Scientist: The target here is a DUF1905 domain-containing protein from Bacteria. What does the surface under the binder look like? I have these two sequences.
Target: MHFTAQIIRQGSRTFLVLPKEVADRWGEKPHHYVAGTIHARPIRGRTEVQGEQYILPLGATWLRDNDIQAGMNVECVLSLESPVIEELAHDIASAIEAEPQAKAFFEEIAPFYRKNYLRWIEDAKRPETRAKRIAEVVQLLKERRRQR
Starting minibinder, 93 residues: SSSSSEEEEEEEDELQDFLFSVLNRFQEPLFERAAKKSESEESEEEAYYEAEQMYYEFAQELRSLASSSSLSLSERKSKFRRLERKAREEISQ

The predicted pose of the binder on its target:
């Protein structure tokens, strides 16, 4: 998603407001984990709801290190942080999507936890081990566990 | 595929399970430390991203050791435990 946004300061918080079309495309959730660039500088972040809008909070250290200040209008190139379900191997994606509770939790947890589950599955040498690990990860997600 | 080849693959899968158990044990105190650091409003997500980086650096050390052809399975597991103790000591300071 490409868009321009103004950096806003409100008290001790500095953030940008996501355009409605961007928020609509990503769906209604309390948070989205996003990555990309702001002012051509790499960023990772977690959106949150503020009133009727989604905002992306920006840390003071990141702003200082990238010479970005409140009041600037900046180019933003942001997407949902990988991995997302569309990117997964077919057998993994199919297994998670077959269980609505597992799908919901996979999308709720931070990408860090998603990556760890996926690496464990993908590191399996034996097909039988891979299948067992996929089934276990789906069960852990249903139990709302972020790790083994 | 021979039974010998299946045994090698099973041993590698077992080693990977052991590696992840070590990572999981390290993750707990690492992210507890990050949670304490994130109590300041300015460092909330930054503390967690720092912990992610430390986790992946430790994971890379373990995976490099896991791929060593000069060590037995038992020797690799023993070295994983030593690396875990060192890493946990470093983050407790």
């Amino acid at each position: 998603m490409h868009f321009t946004a103004q950096i806003i300061r409100q008290g001790s918080r500095t953030f940008l407001v996501l355009p409605k079309e961007v928020a609509d495309r990503w769906g209604e959730k309390p948070h989205h984990y996003v990555a990309g660039t702001i002012h051509a500088r790499p960023i990772r972040g977690r959106t949150e709801v503020q009133g009727e809008q989604y905002i992306l909070p920006l840390g003071a250290t990141w702003l200082r290190d990238n010479d970005i200040q409140a009041g600037m209008n900046v180019e933003c190139v942001l997407s949902l942080e990988s991995p997302v379900i569309e990117e997964l191997a077919h057998d993994i994606a199919s297994a998670i999507e077959a269980e609505p509770q597992a799908k919901a939790f996979f999308e709720e947890i931070a990408p860090f936890y998603r990556k760890n589950y996926l690496r464990w599955i993908e590191d399996a040498k034996r097909p039988e081990t891979r299948a067992k690990r996929i089934a276990e990860v789906v069960q852990l997600l249903k139990e709302r566990r972020r790790q083994r | 595929s021979s039974s010998s080849s299946e045994e090698e693959e099973e041993e590698e899968d077992e080693l990977q399970d052991f590696l992840f158990s070590v990572l999981n044990r390290f993750q707990e105190p690492l992210f507890e430390r990050a949670a304490k650091k994130s109590e300041s409003e300015e460092s909330e997500e930054e503390a967690y991203y720092e912990a992610e980086q430390m986790y992946y650096e430790f994971a890379q050390e373990l995976r490099s050791l896991a791929s060593s052809s000069s060590l037995s399975l038992s020797e690799r597991k023993s070295k994983f435990r030593r690396l875990e103790r060192k890493a946990r000591e470093e983050i407790s300071q």

Colleague: It is a largely basic surface with an aromatic patch. The target's R44 and R46 lie on one side, K125, R126 and R133 on another, and F112, Y113 and W120 offer aromatic surface. The binder covers this with two helices and the loop between them. On helix 1, binder D13 and D17 face the basic residues, while F20 and F31 supply aromatic contacts. On helix 2, binder E44, E45 and E52 pair with the target's arginines, and Y55 reaches F112 and N116.

Scientist: How firm is any of this?

Colleague: Nothing has been measured: the structures and the binding effects alike are computational predictions. Each variant is compared with the template, meaning the best design so far.

Scientist: Start with A66K, on helix 2. Is it likely to be harmful to binding?

Colleague: No, likely neutral; predicted binding is about the same, so the template stays as it was. The binder's A66 has no lasting contact with the target, and neither does K66. The probable reason is simply that the new positive charge has no target partner within reach.

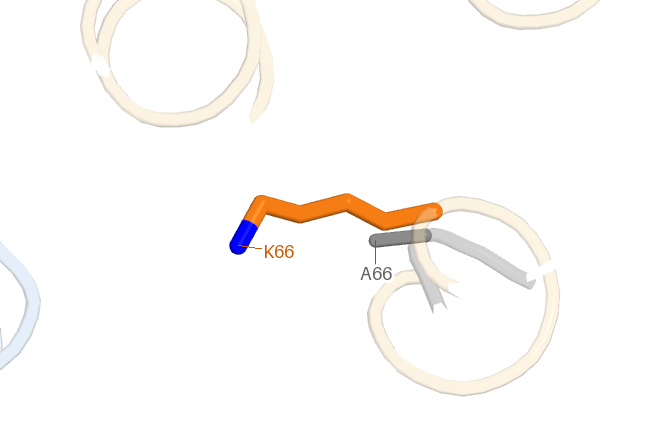
Close-up of A66K, with the old side chain in gray, the new one in orange and the target in blue; no target residue is close enough to be drawn. Here and below, any dashes link polar atoms that lie close in one sampled model; a bond that most other predictions lack is treated as absent in the text.

Scientist: Next is Q16G, on helix 1. Is binding to the target preserved in that variant?

Colleague: Preserved and improved, according to the prediction, so G16 enters the template. Binder Q16 rests against the target's D123, whereas G16 has no side chain and only grazes W120 and R133. Nearby, binder F20 trades its contact with the target's R119 for N116, Y117 and R148. That may be where the gain comes from, though it is an inference. Binder E45 also loses its salt bridge with the target's R46, so not every change is favorable.

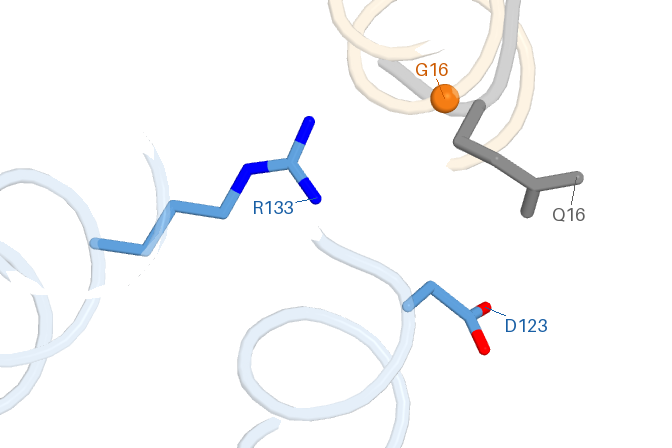
Close-up of Q16G, with the target's D123 and R133 drawn.

Scientist: Now E46N, near the start of helix 2. Could you give me your best estimate of whether it strengthens, weakens or preserves binding?

Colleague: Preserves it, by this computed estimate; the template is unchanged. Binder E46 lies against the target's T61, with the like-charged D65 close by. N46 removes that clash of charges but keeps only a light touch on T61. Perhaps the small relief and the small loss cancel.

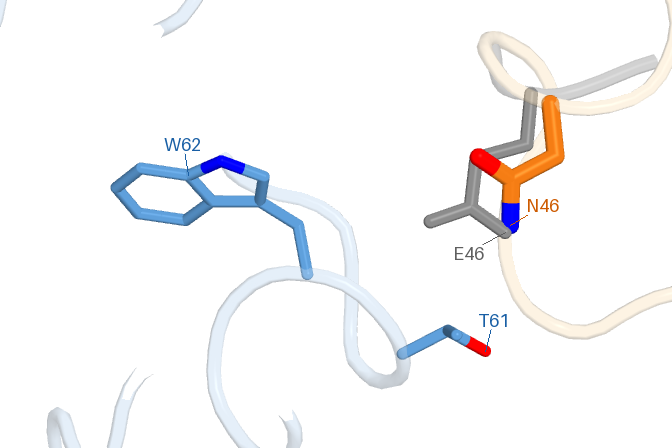
Close-up of E46N, with the target's T61 and W62 drawn.

Scientist: S43T is in the loop between the helices. Should it go into the affinity-maturation round?

Colleague: Yes; it seems to boost predicted binding, and T43 joins G16 in the template. Binder S43 has only a slight contact with the target's T61, while T43 sits against P57 and L58. The extra methyl group plausibly suits that nonpolar pair. Around it, the backbone of binder E41 now hydrogen-bonds with the backbone of the target's A60 and T61, and binder E44 forms a salt bridge with R46. Binder Q27 gives up contacts with Y113 and N116.

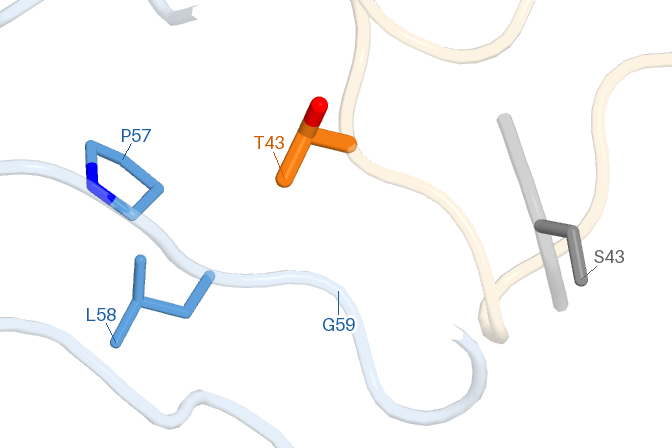
Close-up of S43T, the old binder laid onto the new pose, with the target's P57, L58 and G59 drawn.

Scientist: Quick sanity check on R63Y, on helix 2: gain, loss, or wash?

Colleague: Loss, and a large one by prediction; R63 stays. In the template, binder R63 lies along the target's R119, an awkward pairing of like charges, but it also forms a salt bridge with D123. Y63 still covers R119 and keeps a hydrogen bond to D123, without the positive charge. Losing that charge opposite an acid may cost more than easing the repulsion gains. The loop shifts too: E41's backbone bonds to the target disappear, and T43 moves from P57 to G59.

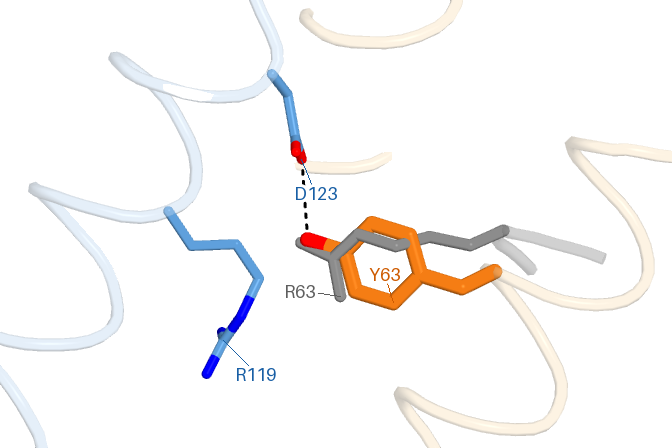
Close-up of R63Y, with the target's R119 and D123 drawn.

Scientist: Y55F, also on helix 2, removes just a hydroxyl. Is it likely to be harmful to binding?

Colleague: Yes, likely harmful, though the predicted drop isn't among the largest; Y55 is kept. Binder Y55 lies against the target's F112 and N116 and hydrogen-bonds to N116. F55 keeps both packing contacts and loses the bond. The missing hydroxyl is the likeliest reason, but E41's backbone bonds to A60 and T61 go as well. Binder Q27 picks up a bond to N116, which evidently doesn't make up the difference.

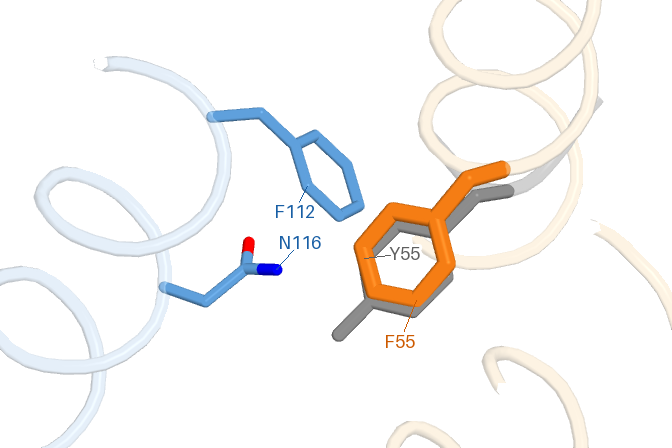
Close-up of Y55F, with the target's F112 and N116 drawn.

Scientist: Back to helix 1 for L23N. Is binding to the target preserved in that variant?

Colleague: No, it's much reduced in the prediction, and L23 remains. Binder L23 has no lasting target contact, and N23 adds only a faint one with N116. Binder N24 gains a contact with the target's Q147, while Y55 no longer rests on N116. Those changes don't readily account for so large a loss. A polar side chain replacing a greasy one might disturb the binder's own packing, but the contacts can't show that.

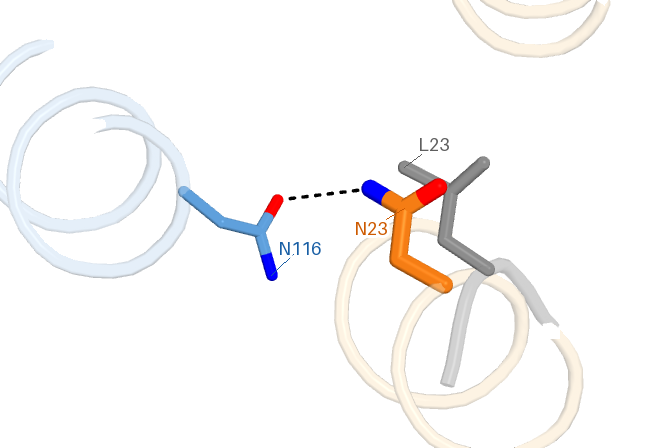
Close-up of L23N, with the target's N116 drawn.

Scientist: And Y48E, on helix 2? Does it strengthen, weaken or preserve binding, at your best estimate?

Colleague: Weakens, by this computed estimate, so the template keeps Y48. Neither Y48 nor E48 has a lasting contact with the target. Elsewhere, binder E44 loses its salt bridge with R46, and the side chain of binder Y49 gains a hydrogen bond to the backbone of G45. The lost salt bridge may contribute, but the contacts don't explain why a change at position 48 should cause it.

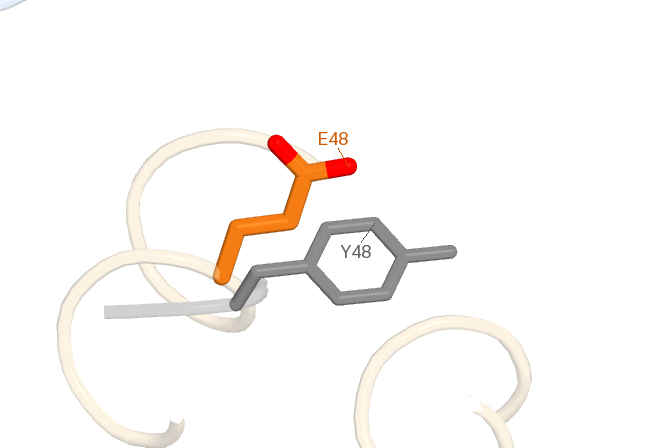
Close-up of Y48E, with no target residue close enough to be drawn.

Scientist: F31W swaps one aromatic for a larger one on helix 1. Should it go into the affinity-maturation round?

Colleague: No; it seems to undermine predicted binding, and F31 stays. Binder F31 lies against the target's F112. W31 keeps that contact and adds a hydrogen bond to Y113, so the local picture looks richer. Meanwhile E41 loses its backbone bonds to A60 and T61, and T43 leaves P57 for G59. Perhaps the bulkier ring fits only if the binder shifts, at the loop's expense.

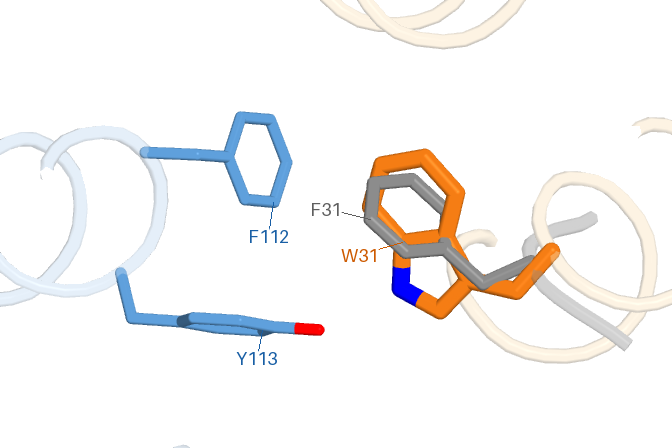
Close-up of F31W, with the target's F112 and Y113 drawn.

Scientist: Quick check on E44M, at the start of helix 2: gain, loss, or wash?

Colleague: Loss, by prediction, and E44 is retained. Binder E44 forms a salt bridge with the target's R46; M44 has no lasting target contact. An uncharged side chain can't answer an arginine's charge, which is the simplest reading. Binder Q27 and Y49 gain hydrogen bonds, to N116 and to the backbone of G45, but E41's backbone bonds and T43's contact with P57 are lost.

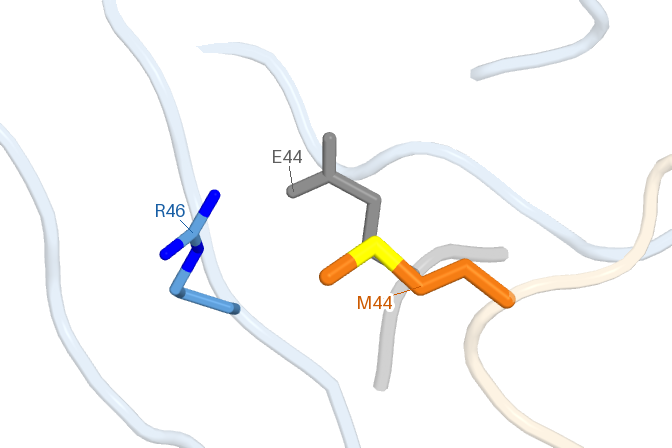
Close-up of E44M, with the target's R46 drawn.

Scientist: Position 55 again, this time Y55E. With so many arginines about, is it likely to be harmful?

Colleague: Yes, likely very harmful in the prediction; Y55 stays. E55 does find an arginine, forming a salt bridge with the target's R119, and it still touches F112. What it gives up is the contact and hydrogen bond with N116, along with the aromatic ring. The new charge pair apparently doesn't replace them. Binder N24 and Q27 both gain bonds to N116, yet E41 again loses its backbone bonds.

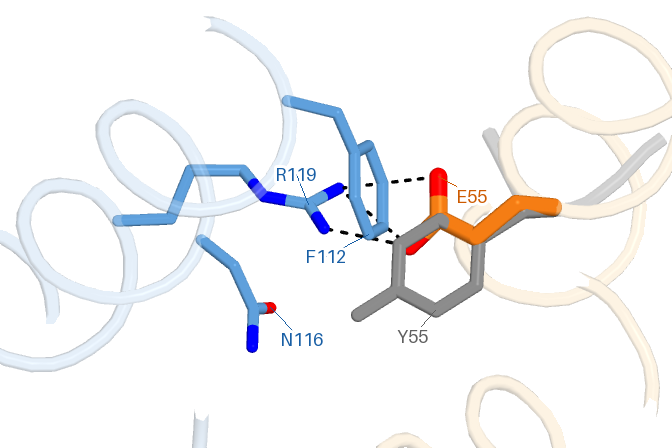
Close-up of Y55E, with the target's F112, N116 and R119 drawn.

Scientist: D17F, on helix 1, puts an aromatic near the target's W120. Is binding preserved?

Colleague: No, it's strongly reduced, as modelled, so D17 is kept. Binder D17 hydrogen-bonds to W120 and forms a salt bridge with R133. F17 packs against W120 and R148 instead, leaving R133 without its acidic partner, which is probably the main cost. Binder F20 also loses its contacts with N116 and R148, and E41 loses its backbone bond to A60.

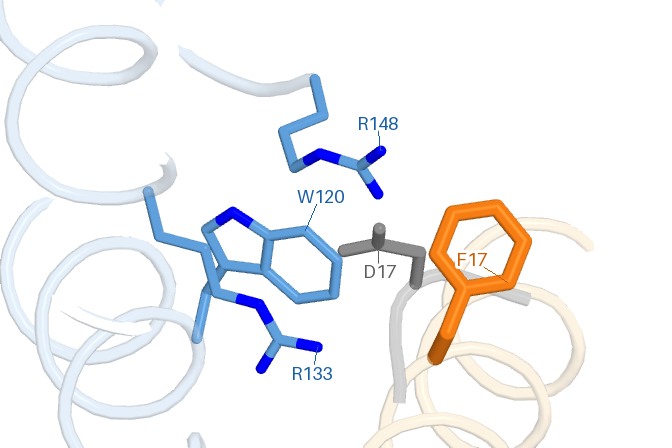
Close-up of D17F, with the target's W120, R133 and R148 drawn.

Scientist: E52D, on helix 2, keeps the charge and shortens the side chain. Strengthens, weakens or preserves?

Colleague: Weakens, and by a wide margin in this computed estimate; E52 remains. Binder E52 forms a salt bridge with the target's R44 and also lies against F112. D52 keeps the bridge to R44 and adds one to K115, but its contact with F112 is gone. The shorter side chain may be unable to serve both neighbors. E41's backbone bonds are lost here too, so position 52 may not bear all the blame.

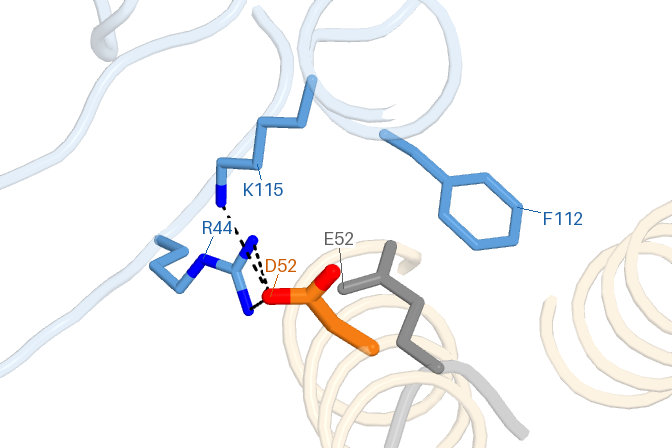
Close-up of E52D, with the target's R44, F112 and K115 drawn.

Scientist: The same exchange on helix 1, then: E10D. Should it go into the affinity-maturation round?

Colleague: Optional; predicted binding seems unaffected, and the template keeps E10. Binder E10 rests against the target's R126, and D10 forms a salt bridge with it. Neighboring E9 gains a salt bridge with R126 as well. Either acid suits this arginine, and the extra pairing may add little where the surroundings are already so acidic.

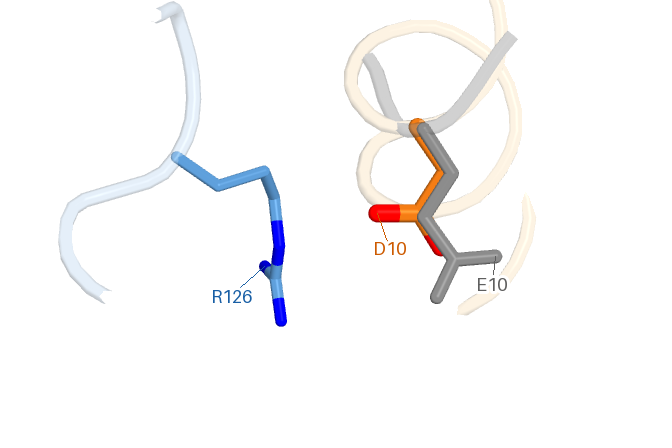
Close-up of E10D, with the target's R126 drawn.

Scientist: Quick sanity check on Q27F, on helix 1, facing the aromatic patch: gain, loss, or wash?

Colleague: Loss, a large one by prediction, so Q27 stays. Binder Q27 touches the target's F112 and hydrogen-bonds to Q147. F27 covers both F112 and Y113 but can't make that side-chain bond. Binder F31 is also displaced from F112, so one aromatic contact seems to come at another's expense. E41's backbone bonds vanish as well.

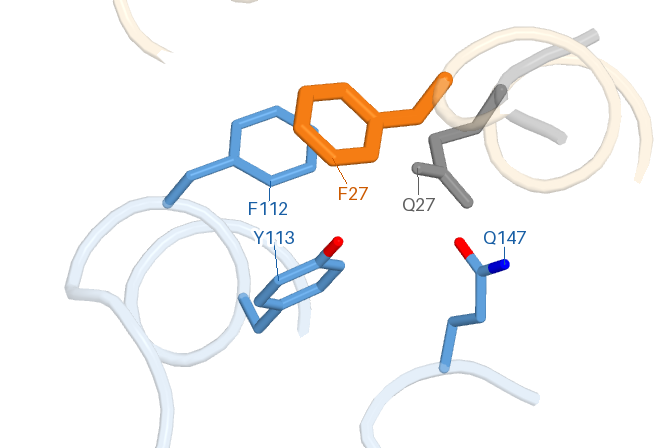
Close-up of Q27F, with the target's F112, Y113 and Q147 drawn.

Scientist: One more at position 55: Y55R. Is it likely to be harmful to binding?

Colleague: Yes, likely very harmful, again as a prediction, and Y55 holds its place. R55 keeps both the contact and the hydrogen bond with N116 but loses F112. A positive, non-aromatic side chain is a plausible misfit on this basic surface. Binder Y56 also leaves F112, and T43 leaves P57. New contacts from binder D17, N24 and F31 don't rescue it.

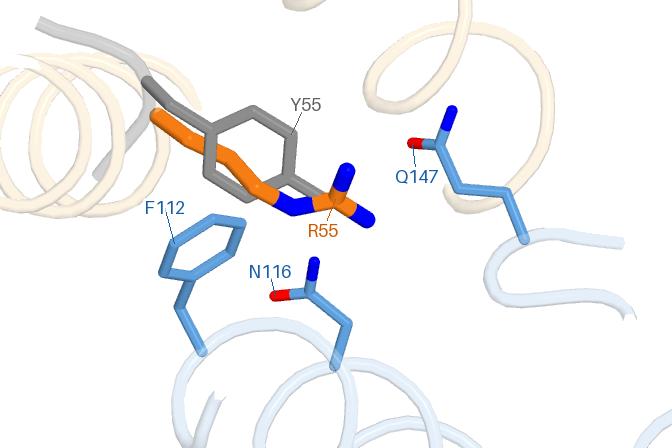
Close-up of Y55R, with the target's F112, N116 and Q147 drawn.

Scientist: So which design comes out on top?

Colleague: The template carrying Q16G and S43T, predicted to bind better than the starting design. Whether it really binds is unknown.
Final design: SSSSSEEEEEEEDELGDFLFSVLNRFQEPLFERAAKKSESEETEEEAYYEAEQMYYEFAQELRSLASSSSLSLSERKSKFRRLERKAREEISQ

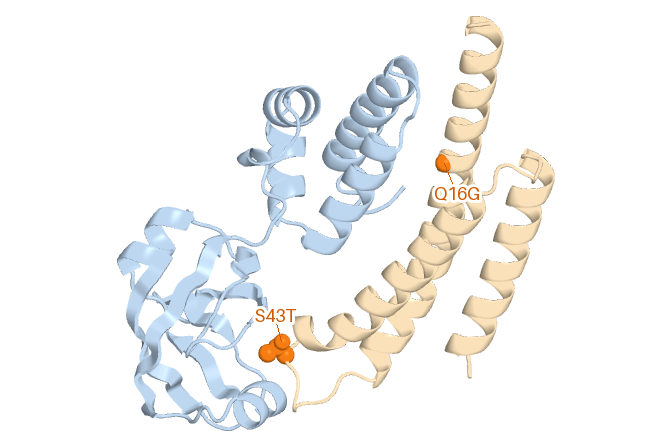
The whole final complex, with the target in pale blue, the binder in pale orange and the side chains that differ from the start as orange spheres.

Scientist: What does this target want from a binder, then?

Colleague: The predictions favor acids opposite its basic residues. On the binder, D17 answers R133, E44 answers R46, and E52 answers R44 while also touching F112. Charge alone isn't enough: aspartate at 52 fares badly, though at 10 it does as well as glutamate. Position 63 is the exception, where arginine meets the target's D123.

Around F112 and N116, position 55 favors tyrosine, with both its ring and its hydroxyl; phenylalanine, glutamate and arginine each keep only part of that. Position 31 favors phenylalanine over tryptophan, and 27 favors glutamine over another aromatic. In the loop, threonine at 43 suits P57 and L58, and glycine is favored at 16, for less certain reasons.

Scientist: And what should I avoid?

Colleague: Trading a paired charge for a greasy or aromatic side chain, or crowding more rings around F112. I'd also leave L23 and Y48 alone, even though their contacts don't explain why they matter. Positions 46 and 66 look tolerant of the single changes tried. Finally, watch E41's backbone bonds to A60 and T61: they are missing from many of the weaker variants, though not all, so treat that as a warning sign rather than a proven cause.